Researcher: The target is a protease inhibitor Inh/omp19 family protein from the Rhizobium/Agrobacterium group, possibly a single domain of it.

Target sequence: ASAPTTTAPMPGAEPGAMAANALDITKESMVGSWRVNGSCDMFLTLTNLGSGSRGGTRGCVGELTAMGSWEVAGKQVLLKDRSGNQLGSVYKTADNRFQGQTSTGQSISLSR

Starting design, an 89-residue minibinder: QGENVVLSKEEMEIYQAKSKEFMDGLVDLLKREGGKMSVDDLSDDTLTLDFYLFLKGQPKSVSKNAEKLAKFFRANIKSFKKEMKRLLQ

How does the binder sit?

Modeller: It lays two helices against the target. From the first, Phe22, Leu26 and Leu29 gather around target Phe43, while Arg32 and Glu33 reach a polar patch of target Arg54, Thr57 and Arg82. Loop residue Met37 rests on target Thr47. From the second helix, Leu49 and Asp50 meet the target loop spanning Thr45 to Thr47, Leu53 lies against target Glu28 and Val31, and Phe54 joins the cluster at Phe43. All structures and effects on binding here come from computation, not experiment.

Researcher: What happens with binder Arg32 to Met, Glu33 to Gln and Leu42 to Ala?

Modeller: Arg32 hydrogen-bonds to target Thr57 and Arg82, Glu33 forms salt bridges with target Arg54 and Arg82, and Leu42, in a loop, grazes target Thr47. The variant ranks far worse. Met32 makes only faint contact, and Gln33 lies against the arginines without pairing charges. New contacts appear, from Gln33 to the target Gly68 backbone, Ala42 to target Thr47 and binder Asp41 to target Arg54, but apparently do not compensate.

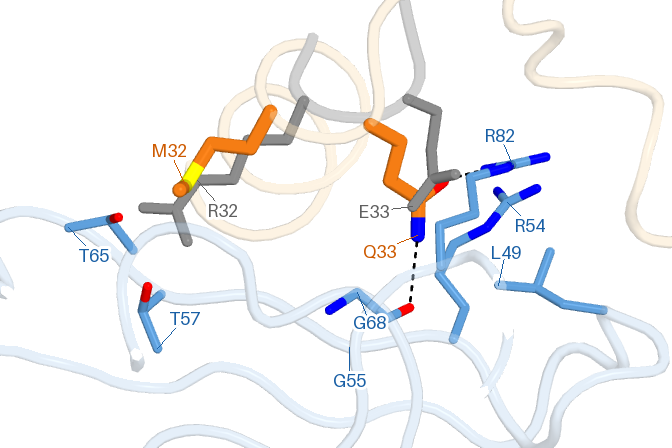
Glu33 to Gln and Arg32 to Met near target Arg54, Thr57 and Arg82, with the old binder laid onto the new pose, old side chains gray, new ones orange and target residues blue. Here and below, any dashes link polar atoms that lie close in one sampled model; the text counts only contacts that most of the models share.

Researcher: And Thr46 to Lys, Phe54 to Trp and Gly57 to Ala, in the binder's second helix?

Modeller: Phe54 sits against target Gly32 and Phe43, while Thr46 and Gly57 just brush target Thr47 and Arg112, respectively. This set heavily underperforms in silico, with no reliable placement on the target. Every replacement is larger, so crowding is plausible, though no single change can be blamed.

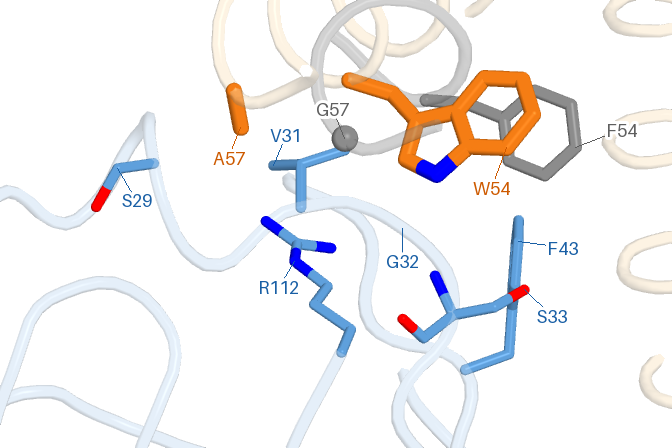
Phe54 to Trp and Gly57 to Ala, with target Gly32, Phe43 and Arg112.

Researcher: What about Leu26 to Arg, Arg32 to Lys and Glu33 to Gln in its first helix?

Modeller: Leu26 touches target Phe43, and the other two hold the polar patch. The ranking is far worse, and the binding position becomes uncertain. Putting charge into a hydrophobic cluster and removing an acid beside arginines could both contribute.

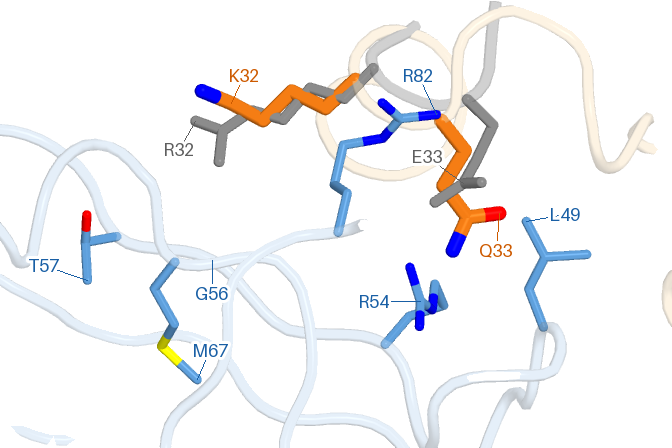
Arg32 to Lys and Glu33 to Gln, laid onto the earlier pose near target Arg54, Thr57 and Arg82.

Researcher: Suppose the only change is binder Glu33 to Pro.

Modeller: Besides its salt bridges, Glu33 leans on target Leu49. Proline ranks far worse and yields no trustworthy pose. It has neither a charge nor a backbone amide hydrogen, so it probably sacrifices the arginine pairing and disturbs the helix.

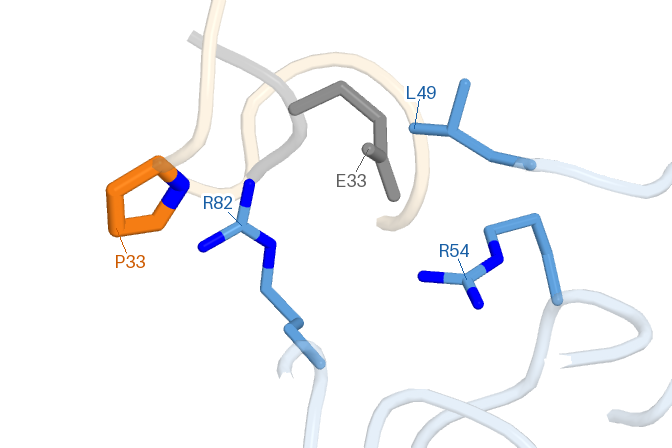
Glu33 to Pro, laid onto the earlier pose beside target Leu49, Arg54 and Arg82.

Researcher: How does binder Leu26 to Thr fare?

Modeller: Leu26 helps cover the ring of target Phe43. With threonine, the design underperforms by a wide margin in silico. The shorter, more polar side chain hardly reaches the ring, suggesting that this position needs hydrophobic reach.

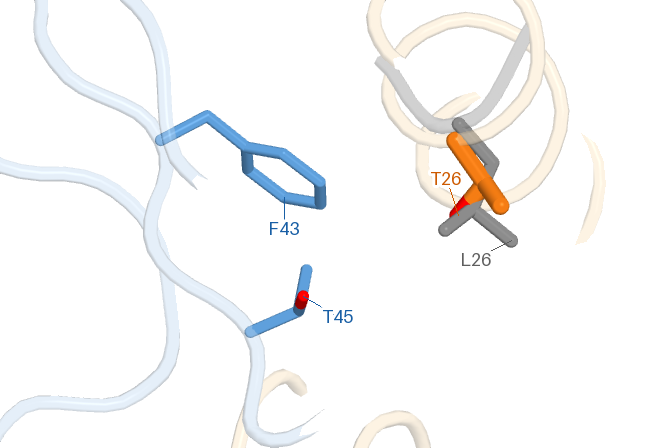
Leu26 to Thr, with target Phe43 and Thr45.

Researcher: And binder Glu33 to Arg?

Modeller: That reverses the charge paired with target Arg54 and Arg82. It ranks far worse, and no dependable complex emerges. Repulsion is likely, and as with proline, the acid suited to this patch is gone.

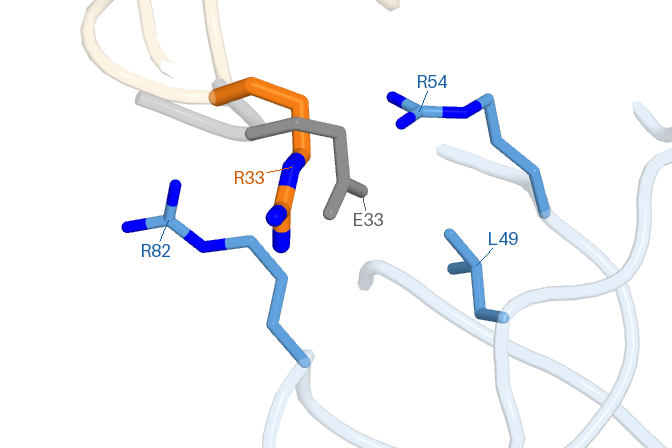
Glu33 to Arg, with target Leu49, Arg54 and Arg82.

Researcher: The next step combines binder Leu26 to Asp, Asp28 to Glu and Glu33 to Asn.

Modeller: Leu26 contacts target Phe43, Asp28 skims target Arg58, and Glu33 pairs with target Arg54 and Arg82. The combination ranks worse, and the binder sits differently. Asp26 now forms a salt bridge with target Arg54, Glu28 grazes target Val31, and Asn33 hydrogen-bonds to target Ser33. Losing hydrophobic and charged anchors together may favor this rearrangement.

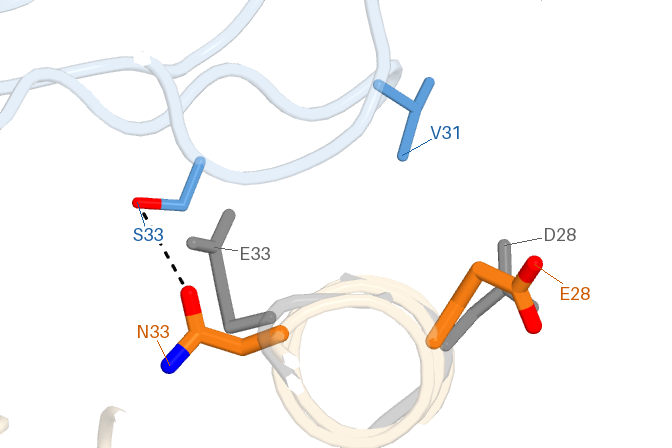
Glu33 to Asn and Asp28 to Glu near target Val31 and Ser33, with the old binder laid onto the new pose.

Researcher: What does binder Asp45 to Lys do?

Modeller: Asp45, in the second helix, has no lasting contact with the target. The variant outperforms the starting design in silico and becomes the working design. Lys45 has no lasting contact either, so the contacts do not explain the gain.

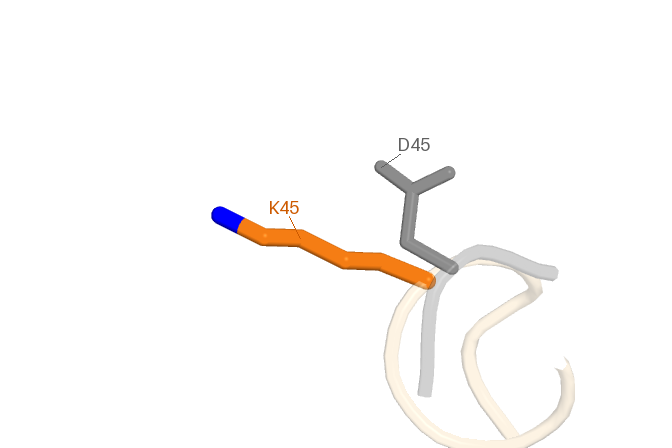
Asp45 to Lys, with no target residue close enough to draw.

Researcher: Then binder Glu21 to Ser, Leu49 to Lys and Phe72 to Tyr?

Modeller: Glu21 lightly touches target Ser33, Leu49 rests on target Leu46, and Phe72, in the third helix, has no consistent target partner. This ranks better, and all three changes join the working design. Lys49 keeps the Leu46 contact and adds a salt bridge to target Glu28, while Ser21 and Tyr72 make no steady contact. Lysine's hydrocarbon stem and charged tip offer a plausible explanation, but its contribution is not isolated.

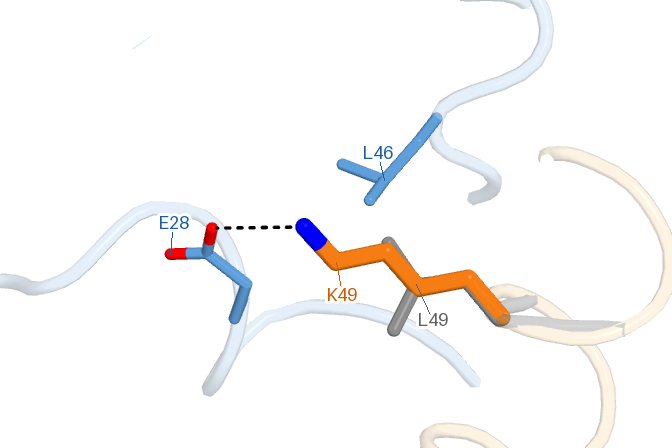
Leu49 to Lys, with target Glu28 and Leu46.

Researcher: What about binder Arg32 to Lys alone?

Modeller: Arg32 hydrogen-bonds to the backbone of target Thr57, and through its own backbone to target Arg82. Lysine ranks about the same, so the working design keeps arginine. Only the Arg82 bond survives, suggesting that the Thr57 bond is dispensable, at least with a long, positive replacement.

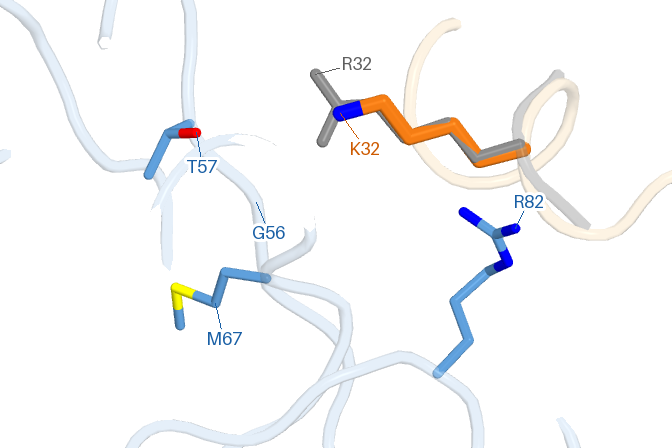
Arg32 to Lys, with target Gly56, Thr57, Met67 and Arg82.

Researcher: And binder Gly25 to Tyr?

Modeller: Gly25, in the first helix, scarcely meets target Phe43. Tyrosine underperforms in silico. It does lie against target Ser33, Phe43 and Arg58, while binder Asp24 gains a backbone hydrogen bond to Arg58 and binder Thr46 meets target Leu46. These additions do not explain the decline, though the bulky ring might strain the fit.

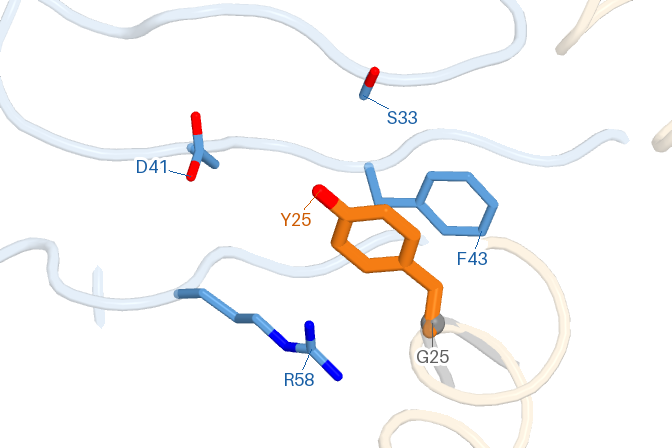
Gly25 to Tyr, with target Ser33, Phe43 and Arg58.

Researcher: How about binder Phe22 to Ile, Arg32 to His and Lys49 to Met?

Modeller: Phe22 contacts target Phe43, Arg32 bonds to target Thr57 and Arg82, and Lys49 spans target Glu28 and Leu46. Together the changes rank far worse, leaving the pose unresolved. Losing an aromatic ring, a long basic side chain or the Glu28 charge partner could each matter.

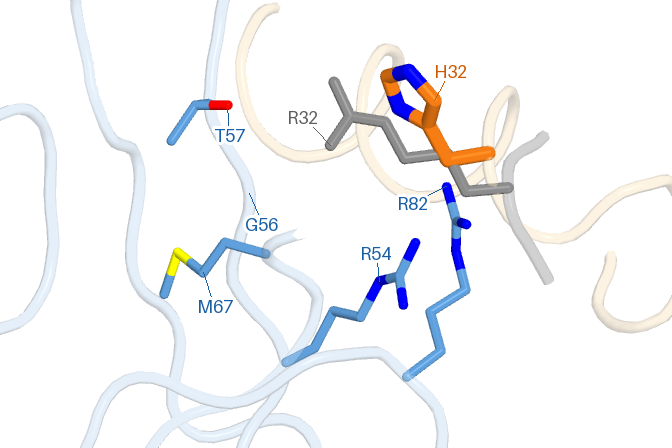
Arg32 to His, with target Arg54, Thr57 and Arg82.

Researcher: What follows from binder Leu53 to Pro?

Modeller: In the working design, Leu53 nestles against target Glu28, Val31 and Leu46. Proline underperforms severely in silico. It keeps the first two partners but loses Leu46. Binder Met37 slips from target Thr47 and Leu49 toward Arg54, binder Glu33 also loses target Leu49, and binder Leu29 picks up target Gly56. A distorted second helix could explain such widespread shifts.

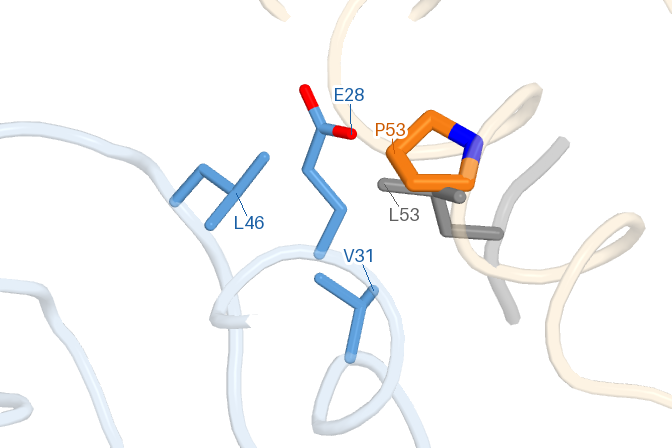
Leu53 to Pro, with target Glu28, Val31 and Leu46.

Researcher: And binder Asp50 to Tyr?

Modeller: Asp50 fits against target Thr45 and Leu46, hydrogen-bonding to the Leu46 and Thr47 backbone and the Thr47 side chain. The result ranks far worse, and the binder cannot be placed with confidence. A compact carboxylate can accept several hydrogen bonds from a loop, an arrangement tyrosine probably cannot reproduce.

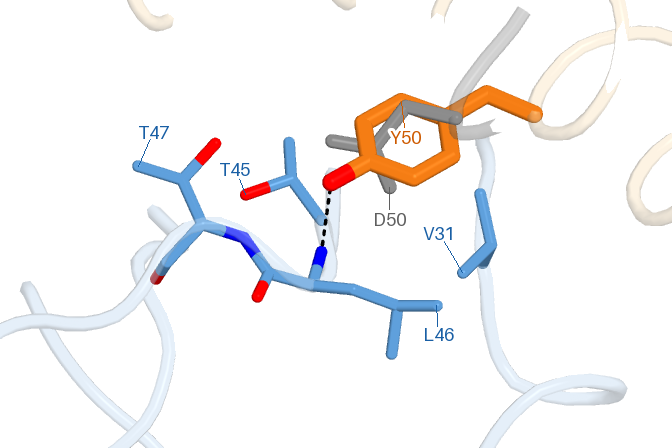
Asp50 to Tyr, with target Thr45, Leu46 and Thr47.

Researcher: What about Met37 to Val in the binder's loop?

Modeller: Met37 lies across target Thr47 and Leu49. Valine ranks worse. It merely brushes target Arg54, and binder Glu33 loses its contact with target Leu49. The short, branched side chain seems unable to span the gap that methionine fills.

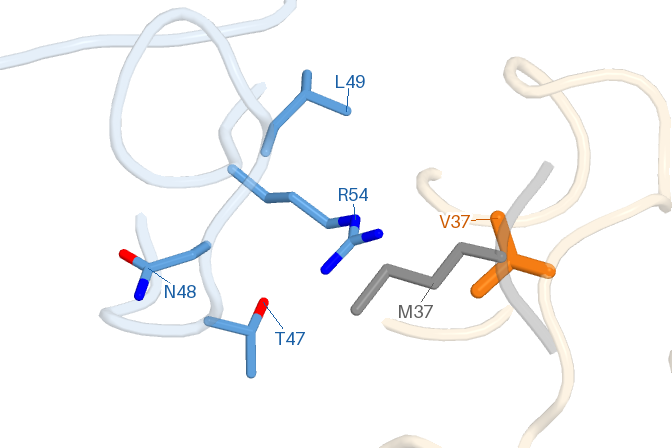
Met37 to Val, with target Thr47, Leu49 and Arg54.

Researcher: How does binder Phe54 to His compare?

Modeller: Phe54 covers target Gly32 and Phe43. In silico, histidine greatly underperforms it, making only glancing contact with those residues and with target Val31 and Ser33. A smaller, more polar ring is probably a poor match for this nonpolar surface.

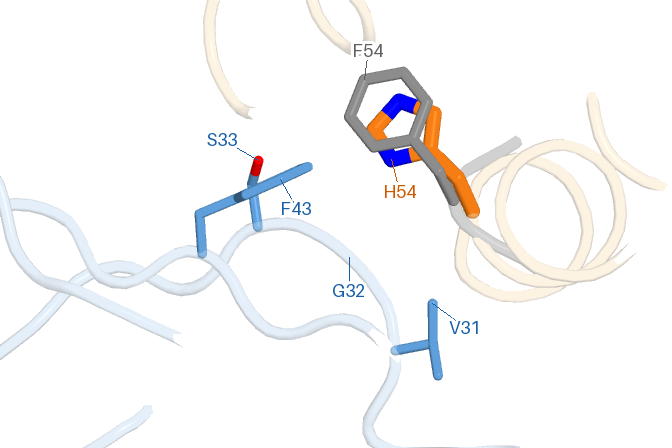
Phe54 to His, with target Val31, Gly32, Ser33 and Phe43.

Researcher: And binder Leu26 to Met?

Modeller: Leu26 still rests against target Phe43. Methionine ranks better and enters the working design. Its partner is the same, so the contacts alone do not explain the difference. Its longer, flexible, nonpolar chain may fit the ring more closely, consistent with threonine falling short.

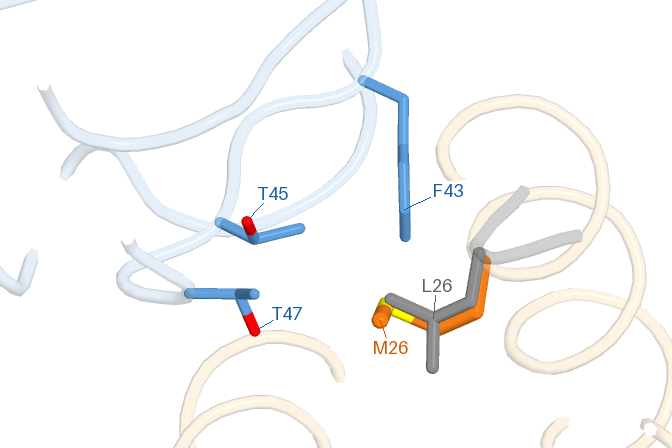
Leu26 to Met, with target Phe43, Thr45 and Thr47.

Researcher: What happens with binder Asp50 to Phe?

Modeller: Asp50 holds its hydrogen bonds to target Leu46 and Thr47. Phenylalanine ranks far worse, without a credible pose. As with tyrosine, the likely cause is a bulky ring replacing a small hydrogen-bond acceptor.

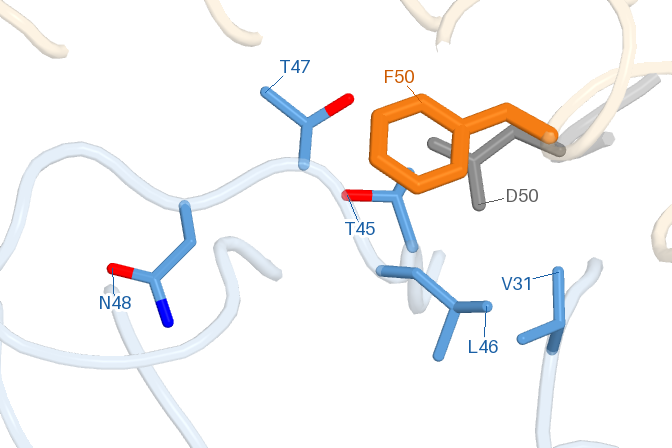
Asp50 to Phe, laid onto the earlier pose beside target Thr45, Leu46 and Thr47.

Researcher: Which design is best overall?

Modeller: The one carrying Glu21 to Ser, Leu26 to Met, Asp45 to Lys, Leu49 to Lys and Phe72 to Tyr. It ranks far better than the start. Its interface is confidently predicted and also shows a salt bridge from the unchanged binder Asp28 to target Arg58.

Final sequence: QGENVVLSKEEMEIYQAKSKSFMDGMVDLLKREGGKMSVDDLSDKTLTKDFYLFLKGQPKSVSKNAEKLAKYFRANIKSFKKEMKRLLQ

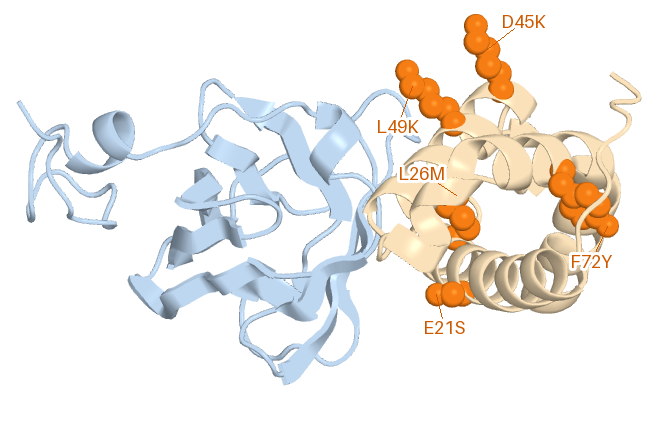
The final complex, with the target pale blue, the binder pale orange and side chains that differ from the start as orange spheres.

Researcher: So what does this target want from a binder?

Modeller: The predictions favor a hydrophobic cluster around target Phe43, built from binder Phe22, Met26, Leu29 and Phe54. Beside it, they favor the reach of binder Met37 over target Thr47 and Leu49, and binder Leu53 against target Val31 and Leu46.

Two binder acids appear central to predicted binding: Glu33 facing target Arg54 and Arg82, and Asp50 against the target loop at Leu46 and Thr47. Binder position 32 accepts arginine or lysine. Lysine at binder position 49 seems suited to target Glu28, although that evidence comes from a combined step, and lysine at 45 is favored for reasons the contacts leave open.

The predictions disfavor proline at helical positions 33 and 53, positive charge at 33, aromatic rings at 25 and 50, a short side chain at 37, and smaller, more polar residues at 26 and 54.